Student: The target is KmtR, a bacterial HTH-type transcriptional regulator, with this sequence: MYADSGPDPLPDDQVCLVVEVFRMLADATRVQVLWSLADREMSVNELAEQVGKPAPSVSQHLAKLRMARLVRTRRDGTTIFYRLENEHVRQLVIDAVFNAEHAGPGIPRHHRAAGGLQSVAKASATKDVG

The starting antibody Fv is: VH: QVQLQQPGTDLVKPGASVKLSCKASGYSFLIVDRHWVKQRPGQGLEWIGNILPFDGEINQNEKFKNKATLTVDKSSSTAYMHLSSLTSEDSAVYYCAILDDDHSYWGQGTTLTVSS VL: DIVMTQSQKFMSTSVGDRVSVTCKASQNVRDFLAWYQQKPGQSPKALIYSASKHSSGVPDRFTGSGSGTDFTLTISDVQSEDLTEYFCEQNFWFNITFGGGTKLEIK

A model of the two together, with the target as the first chain:
């Protein structure tokens, strides 16, 4: 809650951090990855199958999410499992999905969210140039 | 443009170790995985693993777990692969690469010869 | 590991011909299949990704087809520079795996 008593601007460095979070969310694959992680840990191969993207592509998206501190890792033997960084990230992802379903009946249809979100996410899933 | 620079050849004796380098040039690749691929003469390609330069995170083929060690020096944008306990089976061309679903960039490869 | 098999190690052809290189995956890799060209002494060059999509700068005479486990690279109107080696690659799963290669030779 940044504006509890008034509209003081955020410091520039804090604005940059917040912008980076939204930049990560502005990609259809990364949204699907984050959503897949909302309830459990997953490996790169599990995420690749879940989101329907090649493992190298998913690995690159996960790298960007690690840089932005939106996911963390746990190694179990030779397998790396990914999870959302913390409860704030989990809530952010859930809120974004729930907000996108605002025009619906109010209860999210998690297994169908890709249909509605894919219309919006299709516009944002064009390849990031930079 | 992304370019991956590798030394052209290395000649080593059995039982020794070698450290192969892959220097990247171009903009912003701390967040781009570096893949390593082995190609023996007259044979196909074998994926060894990858490493993310930013944090050193590795995905590796179990076959190479005790043969190859991947590291990175992010200040010089250089990825390294250390090969240990060399035998004639390790004689190959070793490529570093950036592999993505719609494009790839390959180094020129280092030809490693393990010979008495 | 997903085994990628190119049963034809060598194929004879002539300039102007149409030739097809096949690749079989041991498991369903959907359309996450790439084709590479490799000339002697050079690194691999990507031709096709996602089974059928052209990498940047690839001539229209190269066509990828198939899905699941059976894939084909077709070269129409073969040029002299096409008489080299071709590999398939699955990249749906780590470990990434490659076919053994098919070398096109002049008849």
């Amino acid at each position: 809650m940044y504006a509890d008593s008034g509209p003081d601007p955020l410091p520039d460095d804090q604005v940059c951090l917040v912008v980076e979070v939204f930049r990560m969310l502005a990609d259809a694959t990364r949204v699907q990855v984050l959503w897949s992680l909302a309830d459990r840990e997953m490996s790169v191969n599990e995420l690749a199958e879940q989101v329907g993207k090649p493992a190298p592509s998913v690995s690159q998206h996960l790298a960007k999410l690690r840089m932005a501190r939106l996911v963390r890792t746990r190694r179990d033997g030779t397998t790396i499992f990914y999870r959302l960084e913390n409860e704030h990230v989990r809530q952010l992802v859930i809120d974004a999905v729930f907000n996108a379903e605002h025009a619906g009946p109010g209860i999210p249809r998690h297994h169908r969210a890709a249909g509605g979100l894919q219309s919006v996410a299709k516009a944002s899933a064009t390849k990031d140039v930079g | 443009q992304v370019q991956l620079q590798q030394p052209g050849t290395d000649l080593v004796k059995p039982g020794a170790s070698v450290k192969l380098s892959c220097k990247a040039s171009g903009y912003s690749f701390l967040i781009v995985d570096r893949h390593w691929v082995k190609q023996r003469p007259g044979q196909g390609l074998e994926w060894i693993g990858n490493i993310l330069p930013f944090d050193g995170e590795i995905n590796q083929n179990e076959k190479f777990k005790n043969k190859a060690t991947l590291t990175v020096d992010k200040s010089s944008s250089t990825a390294y692969m250390h090969l240990s306990s060399l035998t004639s089976e390790d004689s190959a061309v070793y490529y570093c690469a950036i592999l993505d679903d719609d494009h790839s960039y390959w180094g020129q490869g280092t030809t490693l010869t393990v010979s008495s | 590991d997903i085994v990628m098999t190119q049963s034809q190690k060598f194929m004879s052809t002539s300039v102007g011909d149409r030739v097809s290189v096949t690749c079989k995956a041991s498991q369903n890799v959907r359309d996450f299949l790439a084709w590479y060209q490799q000339k002697p002494g050079q690194s691999p060059k990507a031709l096709i990704y996602s089974a059928s999509k052209h990498s940047s700068g690839v001539p229209d005479r190269f066509t990828g087809s198939g899905s699941g486990t059976d894939f084909t690279l077709t070269i129409s109107d073969v040029q002299s520079e096409d008489l080299t080696e071709y590999f398939c690659e699955q990249n749906f799963w780590f470990n990434i795996t490659f076919g053994g290669g098919t070398k096109l030779e002049i008849k």

Where do they meet?

Tutor: Mostly on helices between target Val44 and Met67, with a loop at Gly52 to Pro54 and strands carrying Arg75, Ile80 and Tyr82. The light chain covers the stretch up to about Ser59, and the heavy chain the rest. Numbering is sequential along each chain; residues marked heavy or light are the antibody's, and all others are the target's. All structures and binding outcomes here are computed, not measured.

Student: What happens with glutamate in place of heavy Asp55 and leucine in place of light Phe32?

Tutor: Predicted binding is much weaker. Heavy Asp55 forms a salt bridge with Arg66, and light Phe32 lies against Gly52, Lys53 and Pro54. The variant has no reliable placement, so its contacts are unknown. The starting antibody remains the working design.

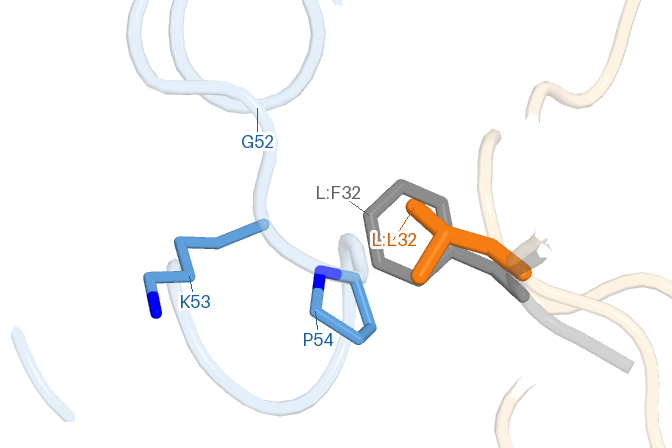
Leucine in place of light Phe32 near Gly52, Lys53 and Pro54, with the old side chain gray, the new one orange and target residues blue. Throughout, dashed lines are the polar contacts of just the one model drawn; the discussion ignores those that don't recur across predictions.

Student: And valine in place of heavy Ile31, with isoleucine in place of heavy Leu52?

Tutor: This is predicted to bind better and becomes the working design. Heavy position 31 trades a backbone hydrogen bond to Gln60 for packing against Ala63, Lys64 and Met67, while heavy 52 loosens on Ala63. Heavy Asp100 gains a hydrogen bond to Gln60. Valine may suit that largely nonpolar patch, though neither change is isolated.

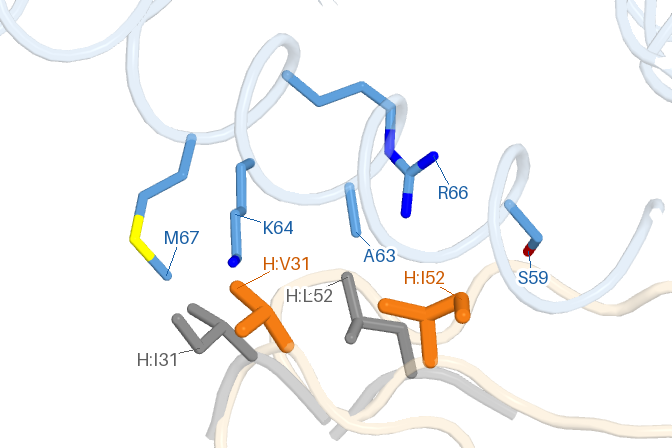
Heavy Val31 and Ile52, replacing isoleucine and leucine, near Ser59, Ala63, Lys64, Arg66 and Met67.

Student: Glutamine in place of heavy Phe54, and leucine in place of light Phe94?

Tutor: That is predicted to be very damaging. Glutamine still touches Met67, but offers a polar amide to a greasy side chain. Leucine keeps Ala55, Pro56 and the backbone hydrogen bond to Asn45, yet loses Val44 and Ser59. Both phenylalanines stay.

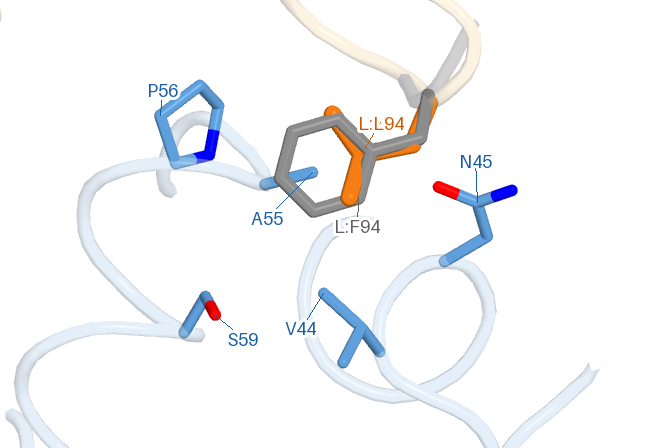
Leucine in place of light Phe94, with Val44, Asn45, Ala55, Pro56 and Ser59.

Student: What about alanine in place of light Arg30 and leucine in place of light Phe92?

Tutor: Predicted binding is far weaker, with no dependable pose. Light Arg30 hydrogen-bonds to the Glu49 backbone, which alanine's side chain cannot do. Light Phe92 covers Ala48, Glu49 and Lys53 and pairs backbones with Ala55. Either replacement could be responsible.

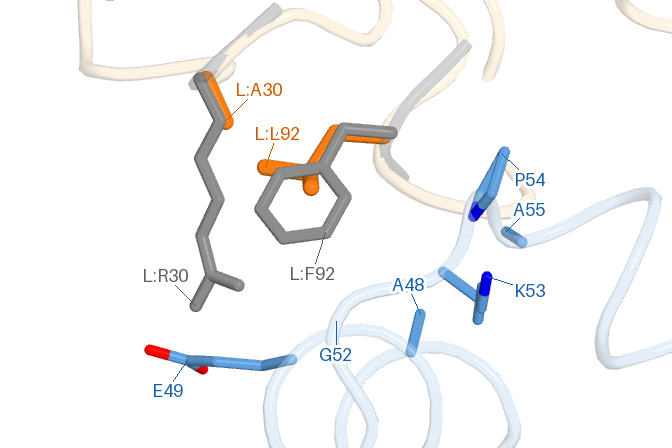
Light Ala30 and Leu92, laid onto the earlier design's pose, near Ala48, Glu49 and Gly52 through Ala55.

Student: Serine in place of heavy Val31, with glutamate in place of heavy Asn50?

Tutor: The pair is expected to hurt badly. Glutamate turns a faint contact with Ser59 into a hydrogen bond, but serine has no lasting hold on Ala63, Lys64 or Met67. The new bond may be poor compensation for that lost packing.

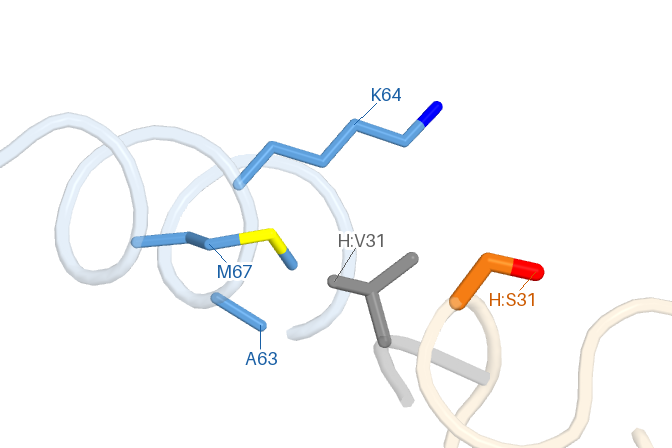
Serine in place of heavy Val31, beside Ala63, Lys64 and Met67.

Student: How do histidine in place of heavy Asn59 and leucine in place of light Ile96 fare?

Tutor: Predicted binding is stronger, and both join the working design. Asparagine only brushes the target, whereas histidine packs against Ile80 and Tyr82 and hydrogen-bonds to Tyr82. Leucine sits more firmly on Pro56. These gains seem to outweigh the hydrogen bonds to Gln60 lost by heavy Asp33 and Asp100.

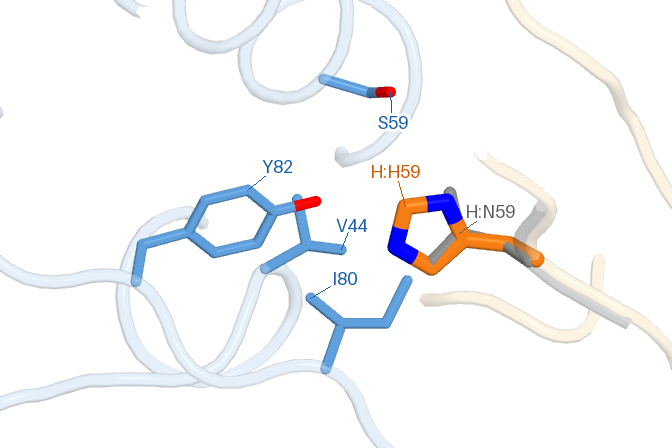
Histidine in place of heavy Asn59, with Val44, Ser59, Ile80 and Tyr82.

Student: Leucine in place of heavy Phe54, and phenylalanine in place of light Leu96?

Tutor: This variant is predicted to bind much worse. Light 96 still meets Pro56. The new leucine adds Ala63 and Lys64 to its Met67 contact, but heavy Val31 loses Ala63 and Met67, and heavy Glu57 loses a hydrogen bond to Tyr82. Leucine may be displacing a useful neighbor.

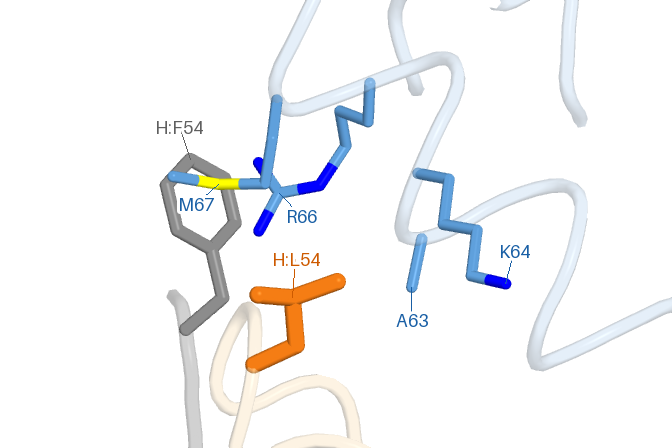
Leucine in place of heavy Phe54, near Ala63, Lys64, Arg66 and Met67.

Student: Suppose we take proline in place of heavy Val31 and lysine in place of light Phe32?

Tutor: Predicted binding is weaker. Proline keeps Lys64 and Met67 but misses Ala63. Lysine hydrogen-bonds to the Gly52 backbone instead of packing there, and brings a positive charge near Lys53, which may be unfavorable.

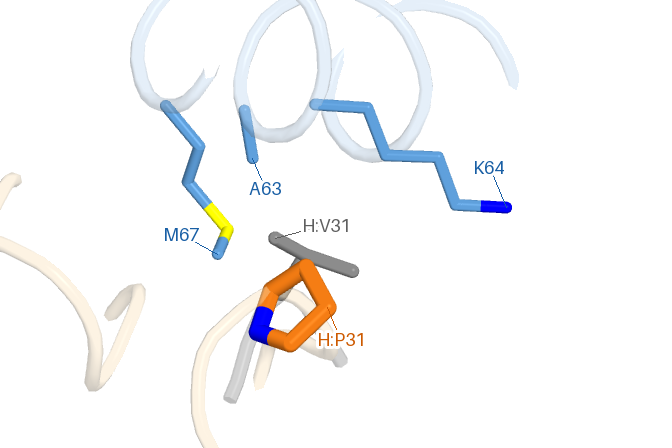
Proline in place of heavy Val31, beside Ala63, Lys64 and Met67.

Student: Isoleucine in place of heavy Phe54, with leucine in place of light Phe32?

Tutor: That is expected to hurt, even though heavy Asp33 and Asp100 regain their bonds to Gln60. Isoleucine retains Met67, while leucine holds Lys53 and Pro54 but loses Gly52. Flat rings may cover these surfaces better than branched side chains.

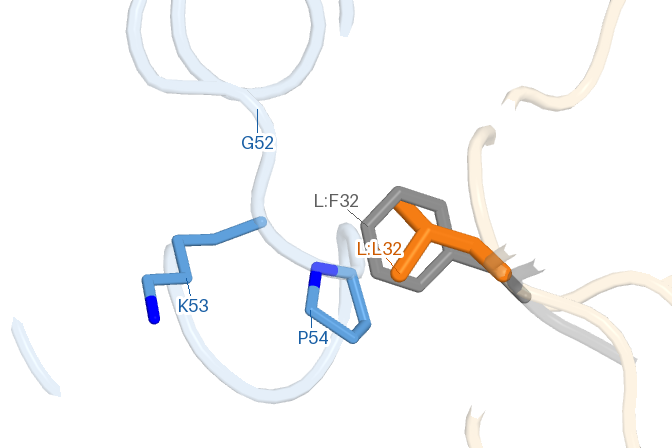
Leucine in place of light Phe32, against Gly52, Lys53 and Pro54.

Student: And tyrosine in place of both heavy Asp55 and light Phe94?

Tutor: It is predicted to be highly damaging. Light Tyr94 preserves the phenylalanine's contacts. Heavy Tyr55 packs against Arg66 and Met67 and bonds to the Arg66 backbone, but cannot form the salt bridge. Losing that charge pair is a plausible cause, and heavy His59 also loses its bond to Tyr82.

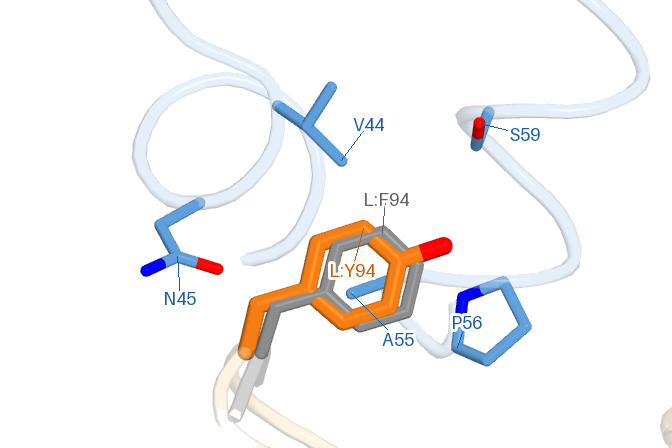
Tyrosine in place of light Phe94, with Val44, Asn45, Ala55, Pro56 and Ser59.

Student: What of arginine in place of heavy Leu99 and leucine in place of light Arg30?

Tutor: Predicted binding is far weaker, and the variant cannot be placed with confidence. Heavy Leu99 only grazes Pro56, but a long, charged side chain may fit poorly there. Leucine also cannot make the light arginine's hydrogen bond to Glu49.

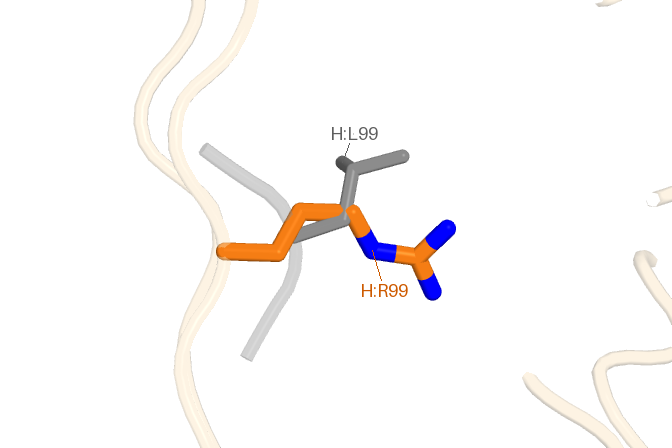
Arginine in place of heavy Leu99, laid onto the earlier design's pose, with no target residue close enough to draw.

Student: Tyrosine in place of light Phe92, plus leucine in place of light Phe94?

Tutor: The variant is predicted to bind worse. Backbone hydrogen bonds to Ala55 and Asn45 survive, but tyrosine loses Ala48, and leucine loses Pro56 and Ser59. Reduced side-chain packing is the likely cost.

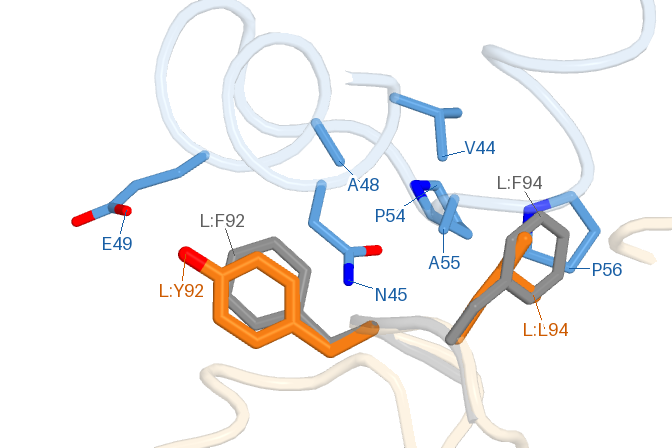
Light Tyr92 and Leu94, replacing phenylalanines, near Val44, Asn45, Ala48, Glu49 and Pro54 through Pro56.

Student: How about isoleucine in place of heavy Asp100 and proline in place of light Asn95?

Tutor: This is predicted to be advantageous and becomes the working design. The aspartate only skims Gln60, and neither light Asn95 nor the new residues touch the target consistently. Heavy Leu99 gains a backbone hydrogen bond to Gln60, while some packing on Pro54 and Pro56 disappears. Loop shape may matter, but the contacts leave the gain largely unexplained.

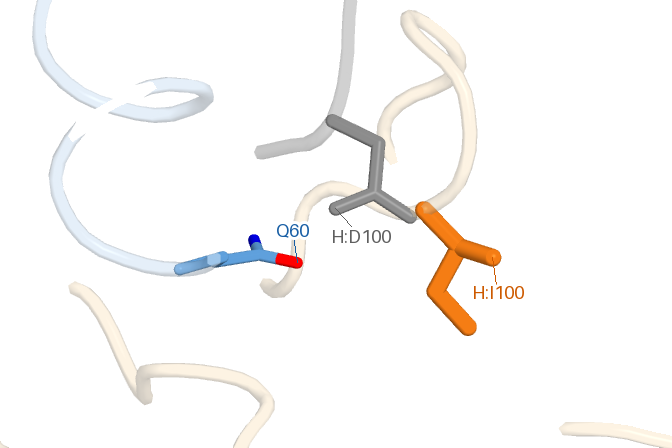
Isoleucine in place of heavy Asp100, near Gln60.

Student: Histidine in place of heavy Asp55, and tyrosine in place of light Phe32?

Tutor: Predicted binding is much weaker. Tyrosine keeps the loop packing and adds a hydrogen bond to the Gly52 backbone. Histidine merely rests against Arg66, and heavy His59 loses its bond to Tyr82. The missing salt bridge is again a suspect.

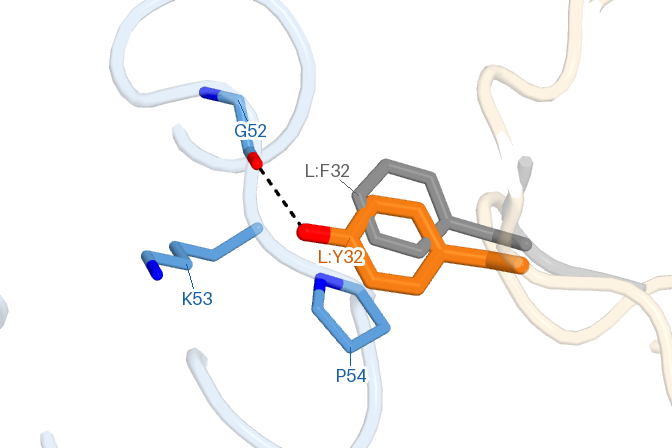
Tyrosine in place of light Phe32, beside Gly52, Lys53 and Pro54.

Student: Aspartate in place of heavy Leu30, with asparagine in place of heavy Asp33?

Tutor: These are predicted to be tolerated, with binding about level, and are not carried forward. Heavy 30 lets go of Met67. Heavy 33, previously bonded only to Gln60, now also hydrogen-bonds to Ser59 and the Pro56 backbone, while heavy Leu99 loses its Gln60 bond. Gains and losses may cancel.

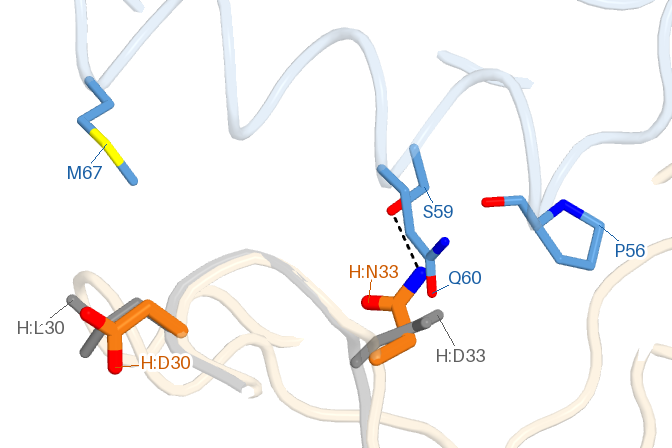
Heavy Asp30 and Asn33, replacing leucine and aspartate, with Pro56, Ser59, Gln60 and Met67.

Student: And leucine in place of heavy His59, with tyrosine in place of light Phe32?

Tutor: That is predicted to bind worse. Leucine keeps the packing on Val44 and Ile80 but cannot hydrogen-bond to Tyr82, and heavy Glu57 stops packing there too. Tyrosine again bonds to Gly52, so the loosened hold on Tyr82 seems the likelier cause.

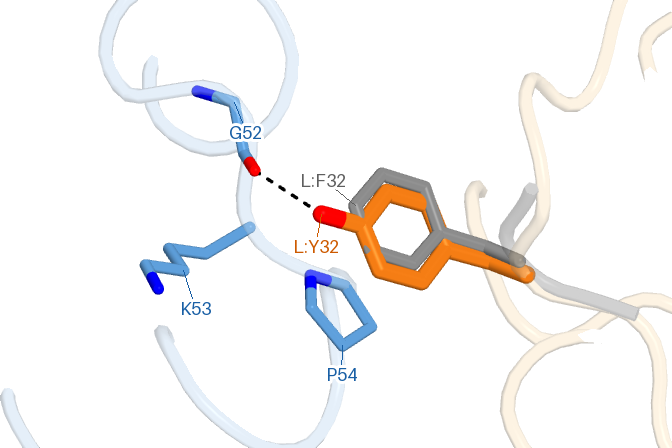
Tyrosine in place of light Phe32, with Gly52, Lys53 and Pro54.

Student: Which design comes out best?

Tutor: The one carrying heavy Val31, Ile52, His59 and Ile100 with light Pro95 and Leu96. It is predicted to bind far better than the start, with a confidently modelled interface: VH: QVQLQQPGTDLVKPGASVKLSCKASGYSFLVVDRHWVKQRPGQGLEWIGNIIPFDGEIHQNEKFKNKATLTVDKSSSTAYMHLSSLTSEDSAVYYCAILIDDHSYWGQGTTLTVSS VL: DIVMTQSQKFMSTSVGDRVSVTCKASQNVRDFLAWYQQKPGQSPKALIYSASKHSSGVPDRFTGSGSGTDFTLTISDVQSEDLTEYFCEQNFWFPLTFGGGTKLEIK

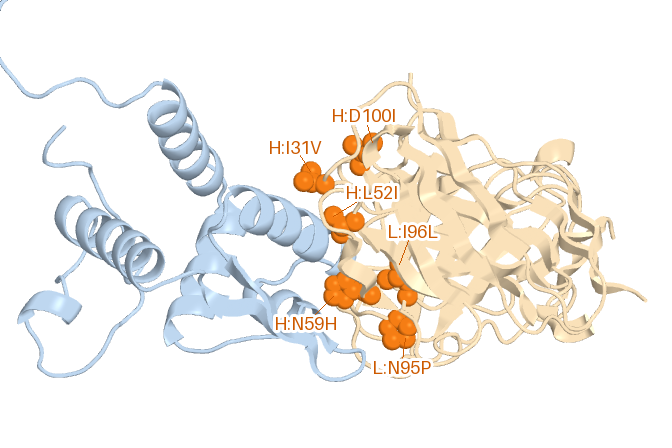
The whole final complex, target pale blue and antibody pale orange, with side chains that differ from the start as orange spheres.

Student: So what does this target want from a binder?

Tutor: Changes came in pairs, so each preference is an inference. On the heavy chain, the predictions favor a compact nonpolar valine at 31 against Ala63, Lys64 and Met67, phenylalanine at 54 over Met67, and aspartate at 55 pairing with Arg66. At 59 they favor histidine, which both packs and hydrogen-bonds near Ile80 and Tyr82.

On the light chain, they favor arginine at 30 for Glu49, leucine at 96 on Pro56, and phenylalanines at 32, 92 and 94 covering the surface from Val44 to Ser59.

They argue against swapping the interface phenylalanines for aliphatic or polar side chains, even tyrosine, removing either charged anchor, or trading nonpolar packing for an extra hydrogen bond.